User: The target is a transcription activator effector binding protein from Fusobacteriaceae.

Target sequence: MKFEIIEFETRNCFGIENHITKKDKMGSNIFSNMWEILMDSIDYKKLKYSFGVSKNYQMDTQEFDYIACVEVGTPLIKNMEYTKTVIPAGKYAKFKSKGVMSSEVMEKFYTDVFSFSMTSGKLLYDMDRGINSFELYDESYRGIDDPESIFYLLIPIK

Starting minibinder: MRRRRRRRRRRRRRRRRRFASGGKRAEFIIFLPEMMIQIMMILMKNGEDDPEEALKIFEELLKEFREELEEEEEE

Modelled complex:
């Protein structure tokens, strides 16, 4: 299991927010549409990072809010309605995802995280941070079908 | 059809490769953060006080995950 515990600095962000229901995950293009609108609306020539932020997760309904976003200060080249959000500073477990994403890879990842957390006590989830998690994308991200593609998942911990 | 690749589509794909993926594969990626949130909540609620219940809930969550992916693969 490869992850690191890091201190992340506050990031003030803006982007496209939607409330996500179970129906949205099973048959919609909601995530691809959010990212497409965002990336078509910004000047990303000097952009270093983009973020997928998940918050207000409800275990019983599996509903949550998702924001595809970039840092404040990124120039807009088209008008868009946007939501401001904050990625709070603090301690995160930063997980690296490299390669082609498959169900087998995901299941092994989940099992390894669960087992490590149960035995070590090092991954104490911080429900009070204000977000549930965020994905971090940079120039190493090449989509889900490229064996060299990299992105990160950050989980707030105590 | 793929050899006639539209220039506008190729430029947009190259520019977006670095930061996000589009289409139906974006929905597949969301399983990763969602499942991680669920795991962390299970561990926070049950991991210290009732590890056997935490394991039981985790195993149920994995079964749901497998079932959802099988349904999508059948289409």
């Amino acid at each position: 299991m490869k992850f690191e515990i890091i201190e992340f600095e506050t990031r003030n962000c803006f982007g496209i927010e939607n409330h996500i229901t179970k129906k949205d995950k099973m048959g919609s293009n909601i995530f691809s549409n959010m990212w497409e609108i965002l990336m078509d609306s910004i000047d990303y020539k000097k952009l270093k990072y983009s973020f997928g932020v998940s918050k207000n997760y409800q275990m019983d309904t599996q509903e949550f809010d998702y924001i595809a976003c970039v840092e404040v200060g990124t120039p807009l080249i088209k008008n868009m309605e946007y939501t401001k959000t904050v990625i709070p500073a603090g301690k995160y477990a930063k997980f690296k995802s490299k390669g082609v994403m498959s169900s087998e890879v995901m299941e092994k990842f989940y099992t390894d995280v669960f087992s490590f957390s149960m035995t070590s006590g090092k991954l104490l989830y911080d429900m009070d941070r204000g977000i549930n998690s965020f994905e971090l994308y940079d120039e190493s991200y090449r989509g889900i079908d490229d064996p060299e593609s990299i992105f990160y998942l950050l989980i707030p911990i105590k | 059809m793929r050899r006639r690749r539209r220039r506008r589509r190729r430029r947009r794909r190259r520019r977006r490769r670095r930061f996000a993926s589009g289409g139906k594969r974006a929905e597949f990626i969301i399983f990763l953060p969602e499942m991680m949130i669920q795991i962390m909540m299970i561990l926070m609620k049950n991991g210290e006080d009732d590890p056997e219940e935490a394991l039981k809930i985790f195993e149920e969550l994995l079964k749901e995950f497998r079932e959802e992916l099988e349904e999508e693969e059948e289409e």

Expert: All structures and outcomes here are predicted rather than measured, so real binding may differ.

User: What does Pro33Lys do in the binder's second helix?

Expert: Pro33 rests against target Glu135. The candidate outperforms the starting design in silico and becomes the parent. The pose shifts, and Lys33 forms a salt bridge with Glu135 and hydrogen bonds to target Ser54 and the Gly52 backbone. Its charged tip probably suits this polar site.

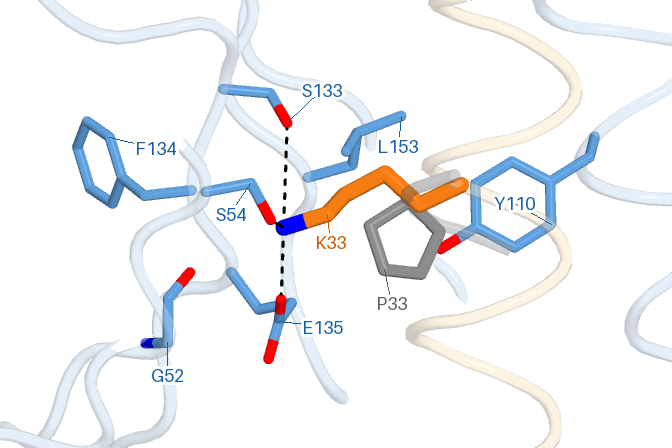
Pro33Lys near target Gly52, Ser54 and Glu135, with the old side chain gray, the new orange and target residues blue. In every panel, a dashed line is a polar contact in that particular model; the text goes by what most predictions agree on, which may be fewer bonds.

User: And Phe28Ser, in the same helix?

Expert: Phe28 touches target Met26, Ser103 and Met106. This candidate greatly underperforms the parent and cannot be placed reliably. Serine is probably too small and polar to replace the ring's packing.

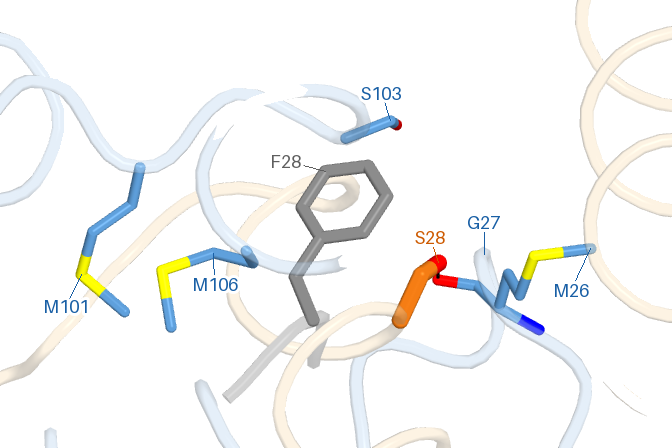
Phe28Ser near target Met26, Ser103 and Met106.

User: What about Arg25Leu?

Expert: Arg25 lies against target Tyr137, Tyr141 and Ile144. The candidate roughly matches the parent, which stays. Leucine keeps Ile144 and meets target Met101 and Ser102, apparently an even trade.

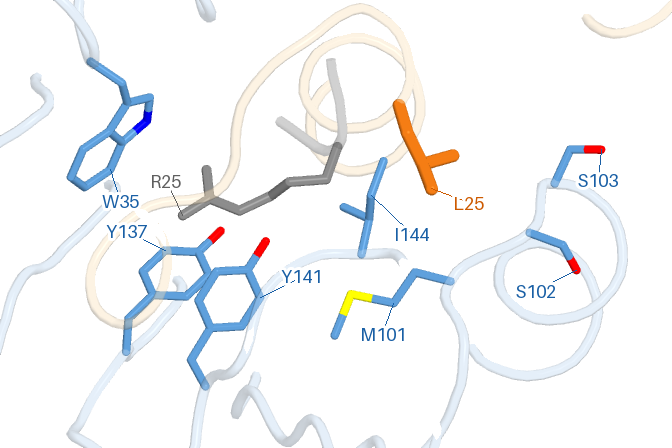
Arg25Leu near target Met101, Tyr137 and Ile144.

User: How does Phe58Tyr fare, in the third helix?

Expert: Phe58 contacts target Tyr110, Thr111 and Phe114. Tyrosine outperforms it in silico and is kept. The ring still meets Thr111 and Phe114, and a new hydrogen bond to the Thr111 backbone may explain the gain.

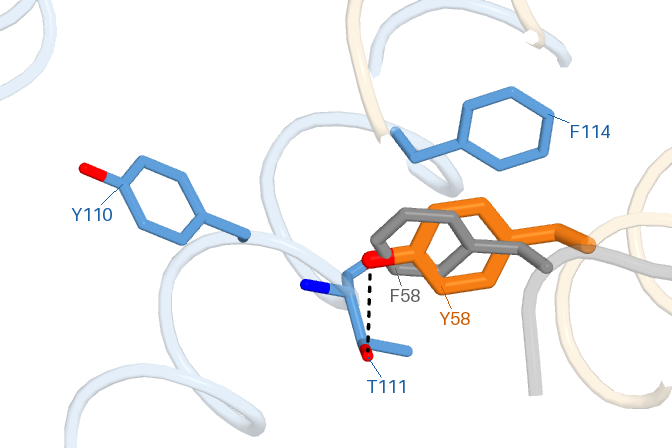
Phe58Tyr beside target Tyr110, Thr111 and Phe114.

User: And Arg18Lys, in the first helix?

Expert: Arg18 touches target Tyr141 and Arg142, hydrogen bonding to the former's backbone. The result is about level, so the parent stays. Lysine keeps both neighbors without that bond, suggesting it contributes little.

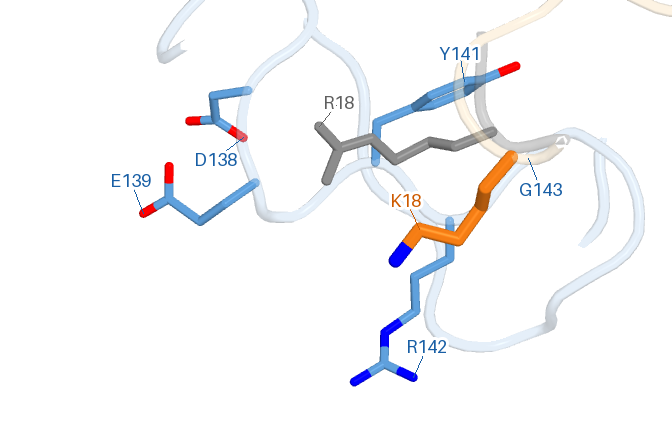
Arg18Lys beside target Tyr141 and Arg142.

User: What happens with Arg18Ile/Phe28Met/Lys33Ile/Gln38Val?

Expert: On the target, Arg18 bonds to Tyr141, Phe28 touches Met26, Ser103 and Glu107, Lys33 pairs with Glu135, and Gln38 bonds to Tyr57. The candidate underperforms by a wide margin. The pose shifts, and Ile33 touches Glu135 without balancing its charge. That is a plausible cause, though the other mutations may contribute.

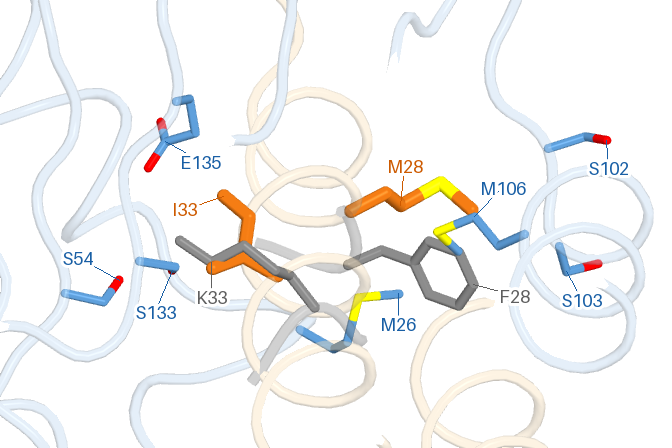
Lys33Ile and Phe28Met near target Ser54, Met106 and Glu135.

User: And Phe31Asn/Glu34Ile/Glu72Trp?

Expert: Binder Phe31 nestles among target Ile20, Phe31 and Phe64; Glu34 bonds to target Ser54, and Glu72 touches target Lys25. In silico the candidate underperforms badly, with no dependable placement. Losing a ring from that hydrophobic cluster may be responsible, but this change is not isolated.

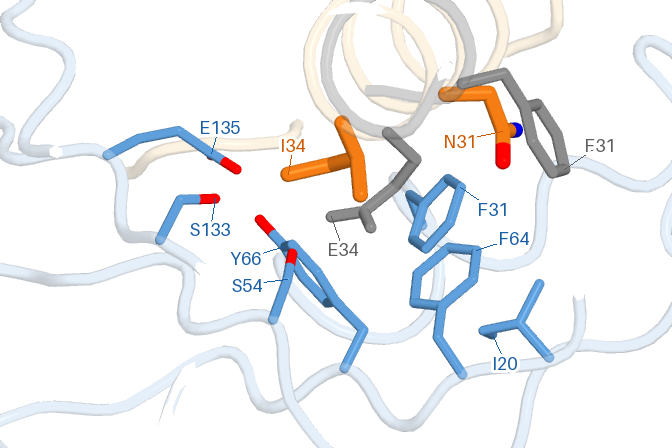
Phe31Asn and Glu34Ile, overlaid on the parent's pose, near target Ile20, Phe31, Ser54 and Phe64.

User: What does Ile37Val do?

Expert: Ile37 sits against target Ser133 and Ile155. Valine greatly underperforms it, leaving the binder's position uncertain. The shorter side chain may leave a gap, though the contacts hardly explain so large an effect.

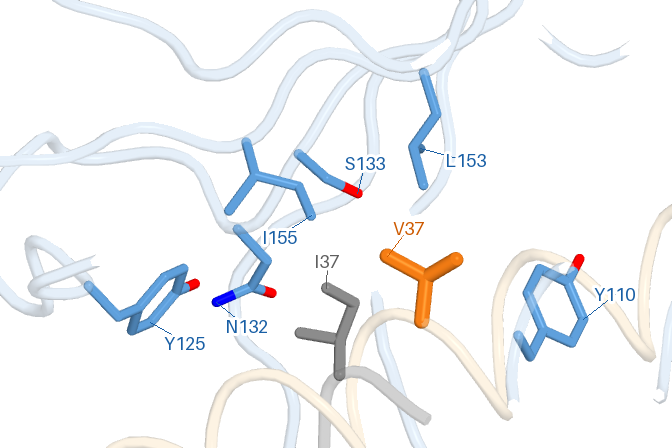
Ile37Val near target Ser133 and Ile155.

User: How about Arg18Leu/Gly23Pro/Met44Gln?

Expert: Arg18 bonds to target Tyr141, loop residue Gly23 grazes target Asn29 and Ser32, and Met44 meets target Leu124 and Tyr125. The candidate is on par with the parent, which stays. Leu18 and Pro23 make no lasting contact, while Gln44 bonds to the Tyr125 backbone, perhaps offsetting the losses.

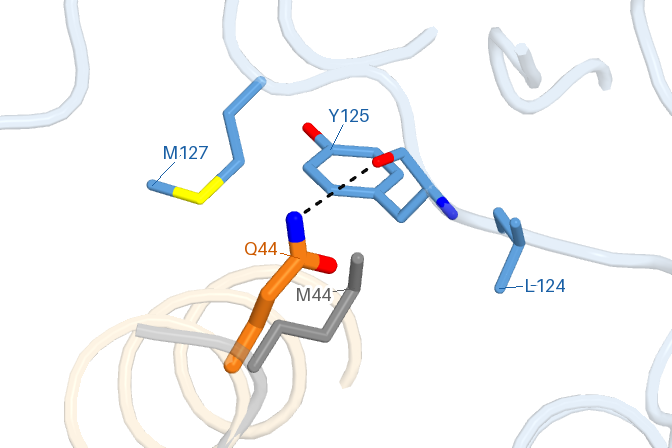
Met44Gln beside target Leu124, Tyr125 and Met127.

User: And Arg14Trp/Glu27Phe/Glu34Gln/Met44Phe?

Expert: Arg14 has no steady partner. On the target, Glu27 bonds to the Ile30 and Phe31 backbone, Glu34 bonds to Ser54, and Met44 touches Leu124 and Tyr125. The candidate underperforms. Trp14 stays free, Phe44 packs similarly and Gln34 adds a bond to target Asn132, but Phe27 loses the backbone bonds, possibly the main cost.

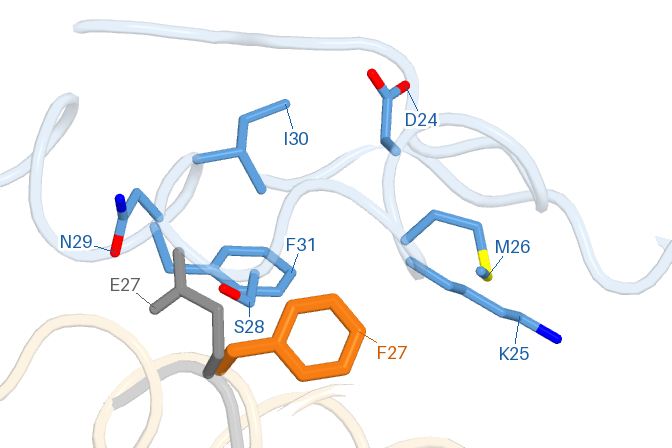
Glu27Phe near target Lys25, Ile30 and Phe31.

User: What about Arg18Leu/Ser21Met/Glu34Met?

Expert: Arg18 bonds to target Tyr141, loop residue Ser21 lacks a steady partner, and Glu34 meets target Ser54 and Phe64. This candidate outperforms the parent in silico and replaces it. On the target, Leu18 touches Arg142, Met21 reaches Trp35, Met101 and Tyr137, and Met34 lies among Ser54, Tyr57, Phe64 and Asn132. Flexible, nonpolar methionines plausibly suit these aromatic surfaces, though neither is tested alone.

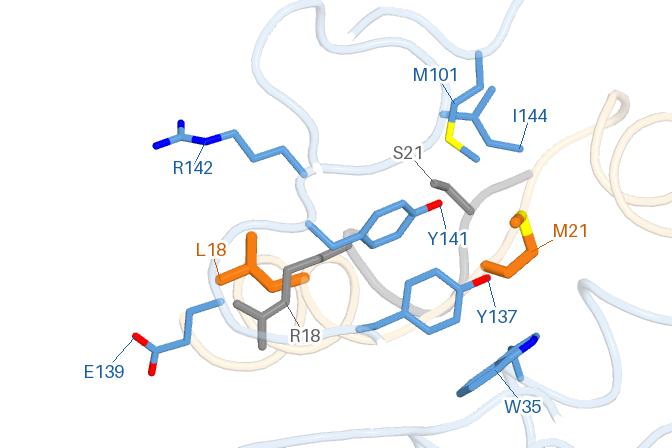
Arg18Leu and Ser21Met near target Trp35, Met101, Tyr137 and Arg142.

User: How does Arg25Leu/Glu27Tyr/Phe28Leu fare?

Expert: Arg25 bonds to target Met101 and Asp145, Glu27 bonds to target Ser28 and Asn29, and Phe28 touches target Ser103 and Glu107. The candidate underperforms heavily. All three replacements still contact the target, but those polar bonds vanish, which may compound the loss of the ring at 28.

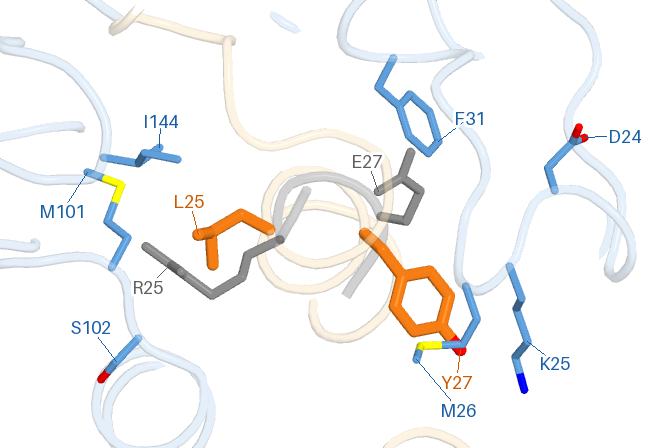
Glu27Tyr and Arg25Leu near target Lys25, Met26, Met101 and Ile144.

User: And Glu27Tyr/Ile37Val/Met40Phe?

Expert: Glu27 holds the target's Ser28 loop, Ile37 touches target Tyr125, and Met40 meets target Phe114, Tyr125 and Ile155. The candidate greatly underperforms, yielding no trustworthy arrangement. Ile37Val, damaging alone earlier, could be enough to account for this.

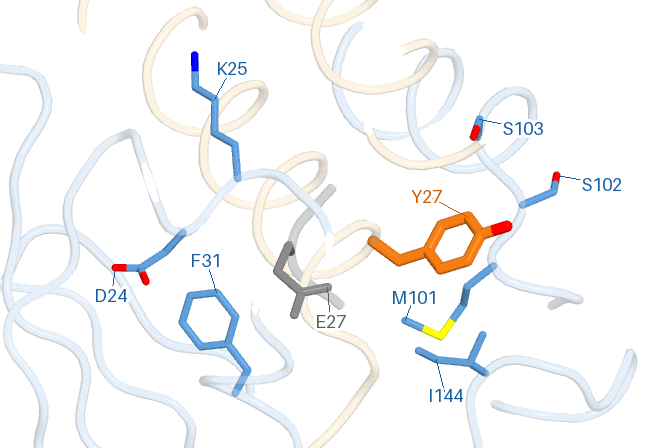
Glu27Tyr, overlaid on the parent's pose, with target Asp24, Lys25 and Phe31.

User: What does Arg15Lys do?

Expert: Arg15 bonds to the target backbone at Tyr44, Lys45 and Leu47 and pairs with Glu139. The candidate about equals the parent and is not kept. Lysine only brushes Tyr44, so the contacts don't explain the tie.

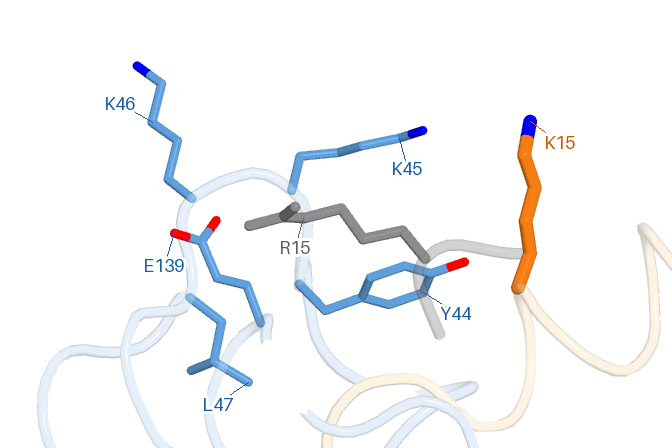
Arg15Lys near target Tyr44, Lys45, Leu47 and Glu139.

User: How about Arg11Gln/Arg25Gln/Ile39Val/Met44Gln?

Expert: Arg11 has no stable contact, Arg25 bonds to target Met101 and Asp145, Ile39 touches target Phe114, and Met44 touches target Met127. In silico this candidate outperforms the parent, and all four mutations carry forward. Gln11 stays free and Val39 keeps Phe114. Gln25 trades the Asp145 salt bridge for a hydrogen bond to target Ser103, while Gln44 adds one to the target's Tyr125 backbone. These neutral amides may help, but the credit cannot be divided.

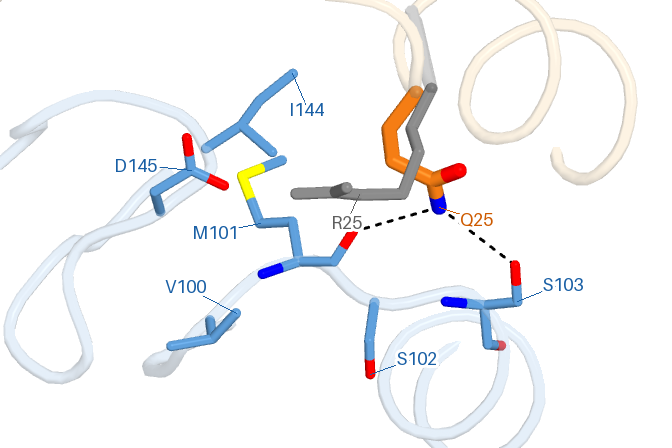
Arg25Gln near target Met101, Ser103 and Asp145.

User: And Gln25Trp/Met34Trp/Ile42Leu?

Expert: Gln25 bonds to target Met101 and Ser103, Met34 sits among target Ser54, Tyr57, Phe64 and Asn132, and Ile42 skims target Met59. The candidate underperforms. Leu42 settles against Met59, but Trp25 loses both hydrogen bonds and Trp34 leaves Ser54 and Asn132, suggesting the bulky rings fit less well.

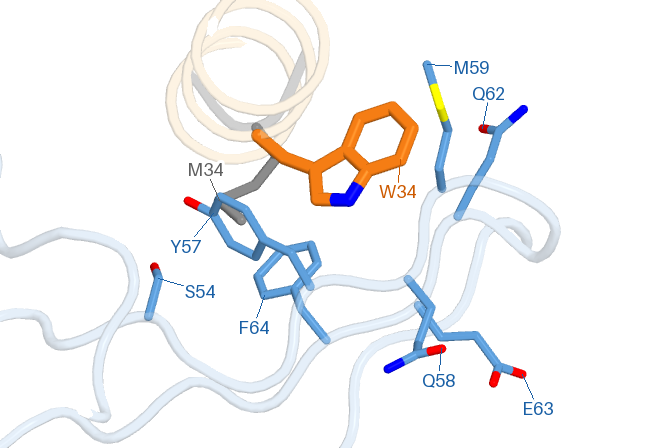
Met34Trp near target Tyr57, Met59, Gln62 and Phe64.

User: What about Met36Ile?

Expert: Met36 lies against target Tyr110, Val113 and Phe114. Isoleucine underperforms it by a large margin in silico. It keeps both aromatic neighbors but loses Val113, so this site probably needs methionine's longer, unbranched reach.

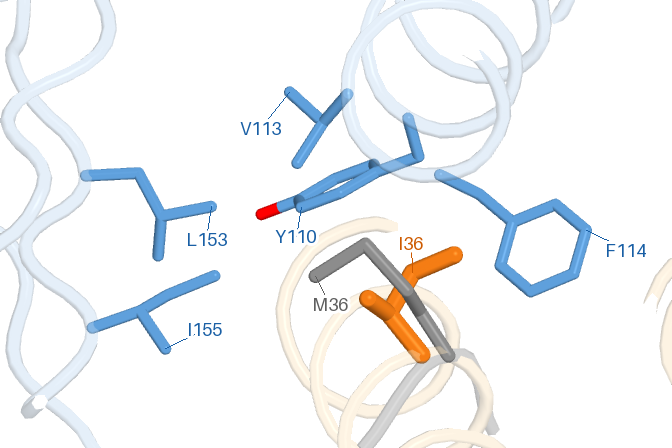
Met36Ile beside target Tyr110, Val113 and Phe114.

User: Which design comes out best overall?

Expert: The current parent, carrying Arg11Gln/Arg18Leu/Ser21Met/Arg25Gln/Pro33Lys/Glu34Met/Ile39Val/Met44Gln/Phe58Tyr. It far outperforms the start in silico, with a confidently predicted interface.

Its sequence: MRRRRRRRRRQRRRRRRLFAMGGKQAEFIIFLKMMMIQVMMILQKNGEDDPEEALKIYEELLKEFREELEEEEEE

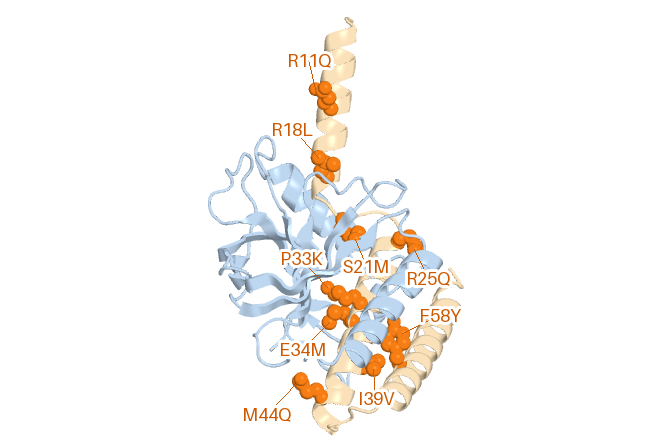
The final complex, with the target pale blue, the binder pale orange and side chains changed from the start as orange spheres.

User: What does this target want from a binder?

Expert: The predictions favor an interface carried by the binder's second helix and supported by its neighbors. Single mutations argue for lysine at 33 opposite target Glu135, phenylalanine at 28, methionine at 36, isoleucine at 37 and a hydrogen-bonding tyrosine at 58.

Combined mutations suggest, less firmly, an aromatic ring at binder position 31, methionines at 21 and 34, glutamate at 27 to hold the target's backbone, and glutamines at 25 and 44. Positions 15 and 18 tolerate the changes that can be judged there.

The predictions disfavor shrinking the hydrophobic side chains at 28, 36 and 37 and, more tentatively, removing the charge at 33, putting a ring at 27 or placing tryptophans at 25 and 34.